Side-chain swaps in a nanobody against an addiction module antitoxin

The target is an addiction module antitoxin from Campylobacterales.

Target sequence: MLDIYYENSFKADYKKLVKQGFDIDLLSTAIEYLINKIELPKKYKNHSLTGSFKGYFDCHLKPDCVLIYKIENNTLYLVRIGSHSNLFKSYK

Starting nanobody, numbered sequentially along the chain: QLQLVESGGGLVQAGGSMRLSCAASGSIYTSNMGWHRQAPGKQRELVAAIAFFMTNYDDSVKGRFTISRDNTKNTVYLQMNSLKVEDTAVYYCARRTRSRSGSLYWGQGTQVTVSS

A model of the two together, with the target as the first chain:
Amino acid sequence: MLDIYYENSFKADYKKLVKQGFDIDLLSTAIEYLINKIELPKKYKNHSLTGSFKGYFDCHLKPDCVLIYKIENNTLYLVRIGSHSNLFKSYK
Amino acid sequence: QLQLVESGGGLVQAGGSMRLSCAASGSIYTSNMGWHRQAPGKQRELVAAIAFFMTNYDDSVKGRFTISRDNTKNTVYLQMNSLKVEDTAVYYCARRTRSRSGSLYWGQGTQVTVSS
Repeated sequence: MLDIYYENSFKADYKKLVKQGFDIDLLSTAIEYLINKIELPKKYKNHSLTGSFKGYFDCHLKPDCVLIYKIENNTLYLVRIGSHSNLFKSYK
Repeated sequence: QLQLVESGGGLVQAGGSMRLSCAASGSIYTSNMGWHRQAPGKQRELVAAIAFFMTNYDDSVKGRFTISRDNTKNTVYLQMNSLKVEDTAVYYCARRTRSRSGSLYWGQGTQVTVSS
């Protein structure tokens, strides 16, 4: 089972989403697959990122909410969470 | 099915400290976990909750109680300091289900009695 590390960017994103009424169970479900090293179901559209974000992954918790993460040294790093357009403004 | 077992309750003098434990039979790493309490003749009320890195507390216990968890032991803790007679209750560990209603799974409870 992977350890979880919350990057400061993720903490800020998550707090904002929770204030907006985000269903935290969507995140819990995805993290449960990831920490147990189980492949995410196809509905998550999980895929690796390219360019400056090589080594990072994008998965869709719902149509307009994505989780950006990486796995390194038996640790799941939670990097960002939020709308696809907002999160990728600075990653392109 | 996840099982929750509380321990650590008992008798304590006002102003004292006590630590409750809630051992889970499975992983609680991604779970929304909480402590609730029920005083005689009163409704069960939320005391503290923890989800991921975030905690929240009832106003009556802020600054005195601390919820924490140890994911390697599948255990949630409630550190209770500066206890008051009004804190006397049965304390229940709970896990929020993932259903639309957000139902709670409960432990058996542990009695905390604060004497003056």

All structures and binding outcomes here are computed, not measured.

1. Is A51Q likely to be harmful to binding? Result: No, it is predicted to help greatly. In the binder's CDR2 loop, Ala51 only grazes target Ile24, and Gln51 just brushes target Ile24 and Ser28. Elsewhere, binder Thr30 gains packing against target Glu32, and binder Phe52 against target Ile24, so the benefit may be indirect. This variant becomes the current lead.

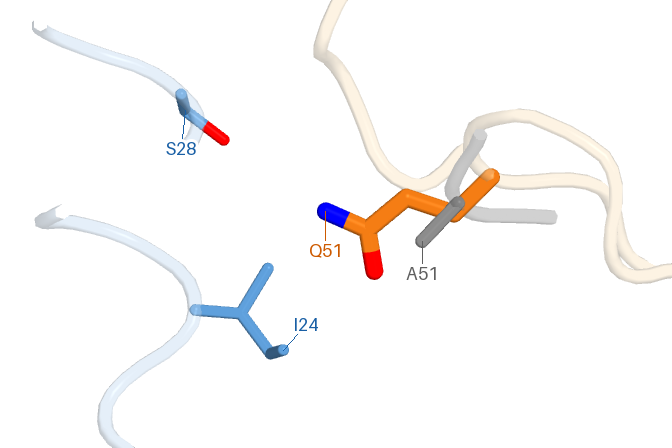
A51Q, with the old side chain in gray, the new one in orange, and target Ile24 and Ser28 in blue. In every panel, a dashed line is a polar contact in that particular model; the discussion ignores those that don't recur across predictions.

2. Is binding lost with Y29R and F53G together? Result: Yes, predicted binding declines sharply. In CDR1, Tyr29 rests against target Met1, Ile4 and Ile35 and hydrogen-bonds to the target backbone at Leu2 and Ile4. In CDR2, Phe53 lies against target Tyr6, Phe10, Lys11 and Tyr14. The variant cannot be placed reliably on the target. Losing two rings from largely nonpolar surfaces is a plausible cause, but neither swap can be blamed alone.

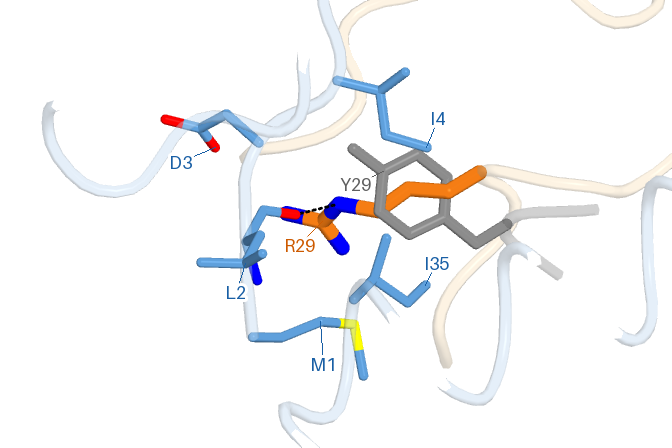
Y29R with target Met1, Leu2, Asp3, Ile4 and Ile35.

3. F52I: keep or toss, binding-wise? Result: Toss; predicted binding is far worse. Binder Phe52 nestles among target Tyr6, Tyr14, Ile24, Leu27, Ser28 and Ile31, whereas the Ile52 variant has no dependable modelled arrangement. Isoleucine is also hydrophobic, which suggests that the ring's size and flat shape matter.

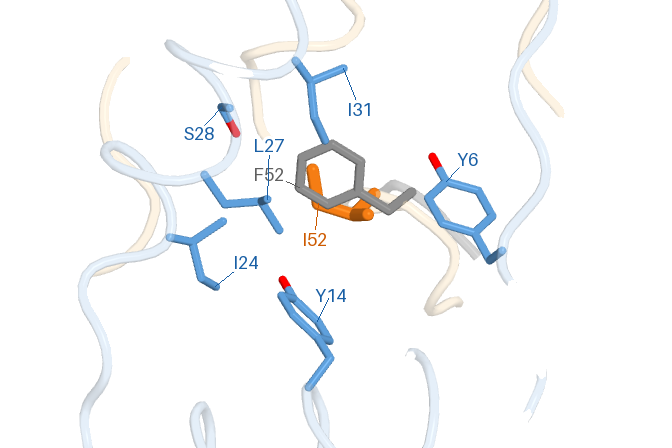
F52I with target Tyr6, Tyr14, Ile24, Leu27, Ser28 and Ile31.

4. Does the Y29H variant bind better or worse than the current lead? Result: Better; predicted binding improves. Binder His29 still meets target Met1, Ile4 and Ile35 but gives up tyrosine's hydrogen bonds to the backbone. In CDR3, Arg100 gains contact with target Asp23 while Arg98 leaves target Asp25. Those hydrogen bonds seem dispensable, and a smaller side chain may fit more easily. The current lead takes on Y29H.

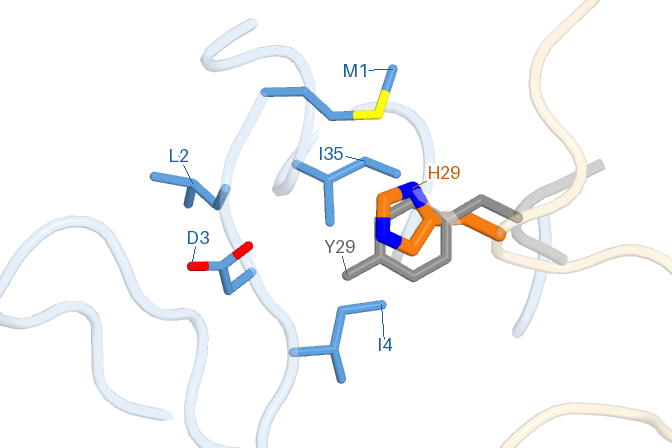
Y29H with target Met1, Leu2, Asp3, Ile4 and Ile35.

5. How does S99G affect binding? Result: Neutral; predicted binding is essentially unaltered. In CDR3, Ser99 hardly reaches target Asp25, while Gly99 hydrogen-bonds to it through its own backbone. Binder Arg98 gains packing on target Asp25 and a hydrogen bond to target Thr29, but binder Arg100 loses its packing on target Asp23. The exchange brings no clear benefit, and the swap is left behind.

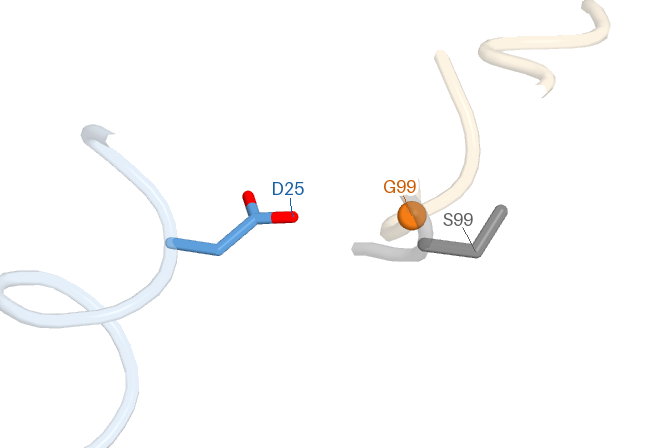
S99G with target Asp25.

6. Does F52N make this binder stickier? Result: No, it is predicted to be less sticky. Binder Asn52 hydrogen-bonds to target Tyr6 and Tyr14, but of phenylalanine's broad packing it keeps only target Tyr6. Binder Thr30 and Arg100 also lose packing on target Glu32 and Asp23, respectively. Polar bonds apparently cannot repay the lost nonpolar contact, so Phe52 stays.

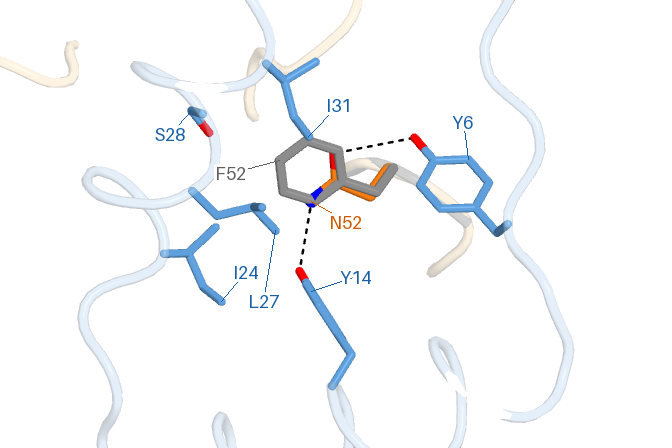
F52N with target Tyr6, Tyr14, Ile24, Leu27, Ser28 and Ile31.

7. Are H29V and L104Y together likely to harm binding? Result: No, they are predicted to be beneficial. Binder Val29 keeps histidine's contacts with target Met1 and Ile35 but lets go of target Ile4. CDR3 position 104 makes no lasting target contact as leucine or tyrosine. Binder Arg98 now lies against target Asp25 and hydrogen-bonds to target Thr29. Valine may suit its nonpolar neighbours, but the credit cannot be divided. Both swaps join the current lead.

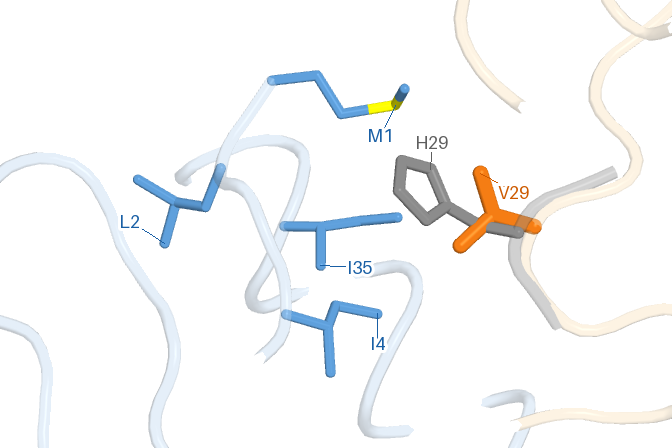
H29V with target Met1, Leu2, Ile4 and Ile35.

8. Is binding lost with M54E and R98P? Result: Yes, predicted binding declines. In CDR2, Met54 touches target Tyr14 and Lys15, while Glu54 keeps only the tyrosine. Binder Pro98 stays against target Asp25 but lacks arginine's hydrogen bond to target Thr29 and salt bridge with target Glu32. Either swap could account for the decline, and neither is kept.

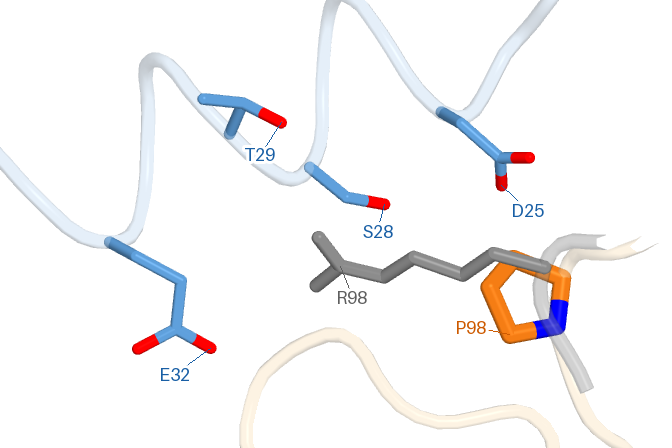
R98P with target Asp25, Ser28, Thr29 and Glu32.

9. T30S: keep or toss? Result: Toss; predicted binding worsens. In CDR1, Thr30 sits against target Ser28, Ile31 and Glu32 and hydrogen-bonds to that glutamate. Ser30 keeps most of this and adds a backbone hydrogen bond to target Ser28, but loses target Ile31. Threonine's extra methyl group probably supplies that useful nonpolar contact.

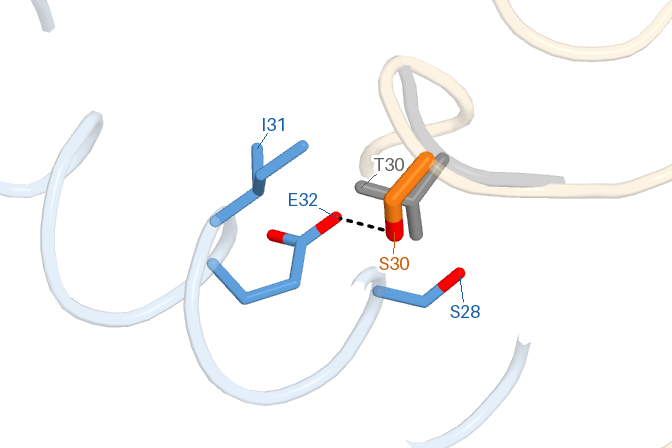
T30S with target Ser28, Ile31 and Glu32.

10. Does a variant with Q51T and F53L bind better or worse than the current lead? Result: Far worse; predicted binding drops steeply. Binder Gln51 only skims target Tyr14, Ile24 and Ser28, while binder Phe53 presses on target Tyr6, Phe10, Lys11 and Tyr14. The variant yields no trustworthy model of the complex. The missing ring is a natural suspect, but position 51 also matters in trial 1, so the cause is unresolved.

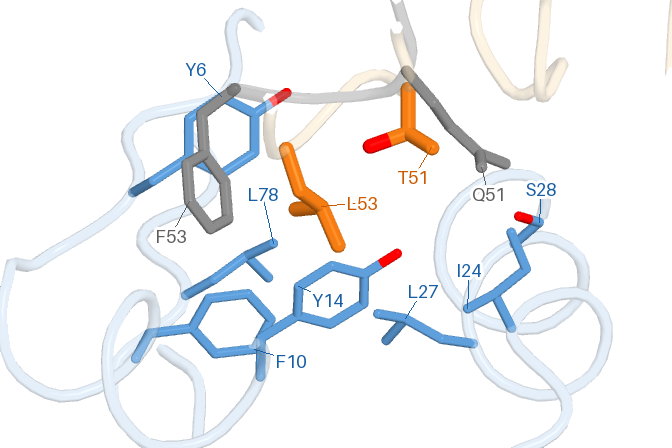
Q51T and F53L with target Tyr6, Phe10, Tyr14, Ile24, Leu27, Ser28 and Leu78.

11. How does F52I affect binding now that the current lead carries Val29 and Tyr104? Result: Very unfavourably; predicted binding suffers badly. Binder Ile52 holds on to target Tyr6 and Tyr14 but loses the ring's contacts with Leu27, Ser28 and Ile31 on the target helix. The shorter, branched side chain seems unable to span both sides of this site.

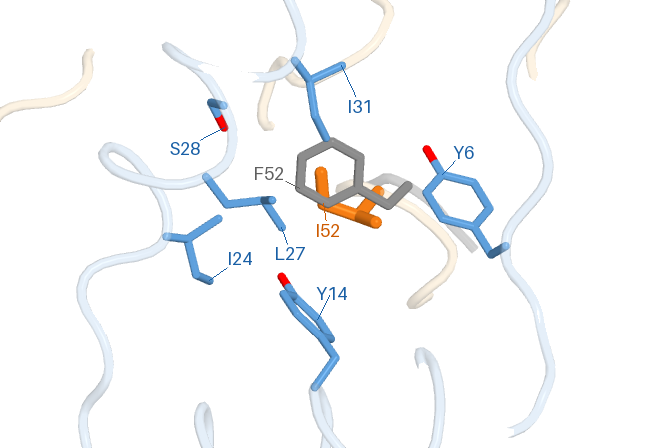
F52I with target Tyr6, Tyr14, Ile24, Leu27, Ser28 and Ile31.

12. Does F53W make the binder stickier? Result: No, it is expected to be less sticky. Binder Trp53 meets the same target residues as phenylalanine: Tyr6, Phe10, Lys11 and Tyr14. However, binder Phe52 loses target Ser28 and Ile31, and binder Met54 loses target Lys15. The bulkier ring may nudge its neighbours out of place.

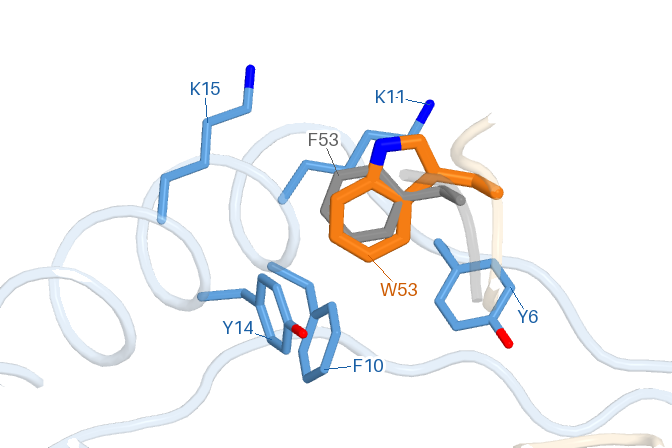
F53W with target Tyr6, Phe10, Lys11, Tyr14 and Lys15.

13. Is V29F likely to harm binding? Result: Yes, it is predicted to be harmful. Binder Phe29 keeps valine's contact with target Ile35 but trades target Met1 for Ile4. Together with histidine's advantage over tyrosine, this suggests that the patch at the target's N-terminus prefers a compact partner.

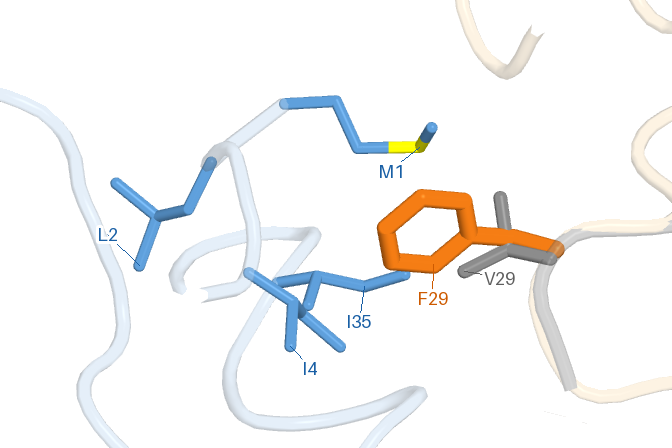
V29F with target Met1, Leu2, Ile4 and Ile35.

14. Is binding lost with F53E? Result: Yes, predicted binding falls heavily. Binder Phe53 sits among target Tyr6, Phe10, Lys11 and Tyr14, whereas the Glu53 variant's placement is too uncertain to read contacts from. Burying a charge among aromatic rings is probably costly, even with a lysine nearby.

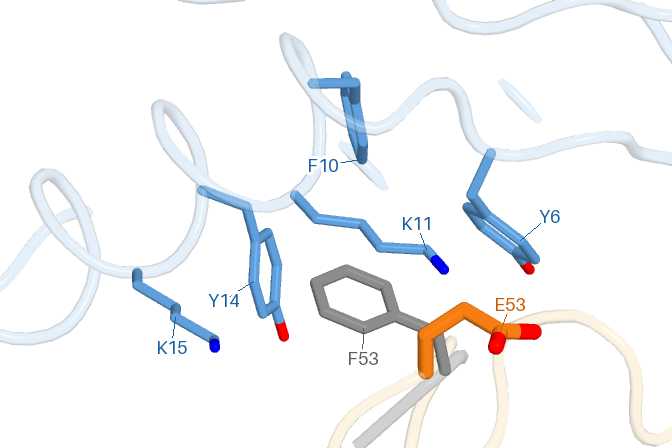
F53E with target Tyr6, Phe10, Lys11, Tyr14 and Lys15.

15. F52L: keep or toss? Result: Toss; modelled binding worsens. Like isoleucine, binder Leu52 retains target Tyr6 and Tyr14 but loses Leu27, Ser28 and Ile31. Binder Met54 slips off target Tyr14, and binder Arg98 exchanges its bonds to target Thr29 and Glu32 for a salt bridge with target Asp25. Again, an aliphatic side chain appears to lack the ring's reach.

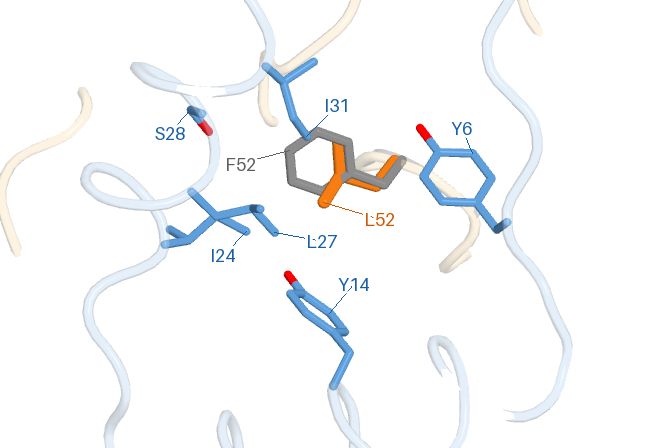
F52L with target Tyr6, Tyr14, Ile24, Leu27, Ser28 and Ile31.

16. Does the R100H variant bind better or worse than the current lead? Result: Neither; predicted binding is about the same. Arginine and histidine at this CDR3 position both merely graze target Asp23, so there is probably little to gain or lose. The current lead keeps Arg100.

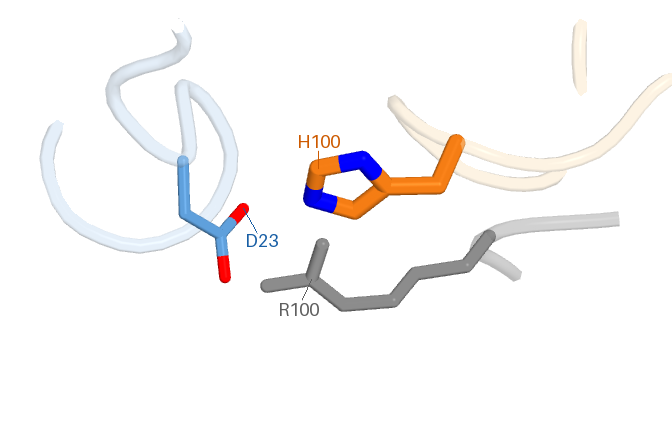
R100H with target Asp23.

17. What is the effect of Q51I on binding? Result: Unfavourable; predicted binding suffers. Binder Gln51 lightly brushes target Tyr14, Ile24 and Ser28, and Ile51 brushes only target Ile24. Such faint contacts do not explain the difference. Gln51 stays.

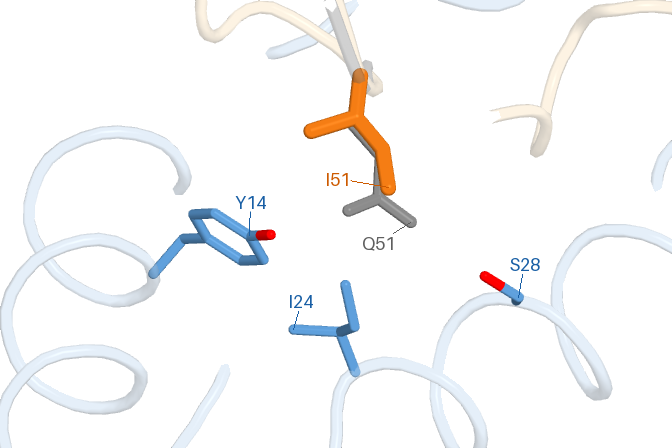
Q51I with target Tyr14, Ile24 and Ser28.

The best design overall is the variant from trial 7, which differs from the start by Y29V, A51Q and L104Y. It is predicted to bind far better than the start, and its interface is modelled with moderate confidence.

Final sequence: QLQLVESGGGLVQAGGSMRLSCAASGSIVTSNMGWHRQAPGKQRELVAAIQFFMTNYDDSVKGRFTISRDNTKNTVYLQMNSLKVEDTAVYYCARRTRSRSGSYYWGQGTQVTVSS

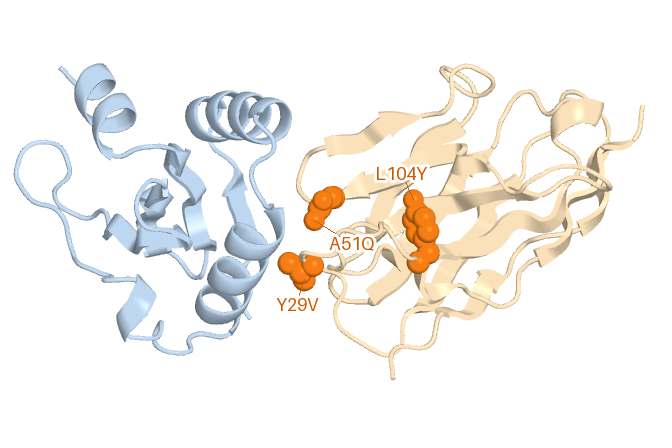
The final complex, with the target in pale blue, the binder in pale orange and the side chains that differ from the start as orange spheres.

Against this target, the predictions favour an interface built on two CDR2 phenylalanines. Binder Phe52 reaches from target Tyr6 and Tyr14 to the helix bearing Leu27, Ser28 and Ile31, while binder Phe53 covers target Tyr6, Phe10, Lys11 and Tyr14. Beside them, glutamine is the best residue tried at binder position 51, despite its faint contacts. In CDR1, the predictions favour a compact residue at 29 against target Met1 and Ile35, and threonine at 30 to touch target Ile31 and hydrogen-bond to target Glu32.

Binder Met54, against target Tyr14 and Lys15, and binder Arg98, against target Asp25, Thr29 and Glu32, look worth keeping, though they are only replaced together. Binder positions 99 and 100 tolerate the swaps tried, and the contribution of binder Tyr104 is unknown. The predictions argue against aliphatic or small polar residues at binder position 52, a negative charge or larger ring at 53, a bulky ring at 29 and the loss of the methyl group at 30.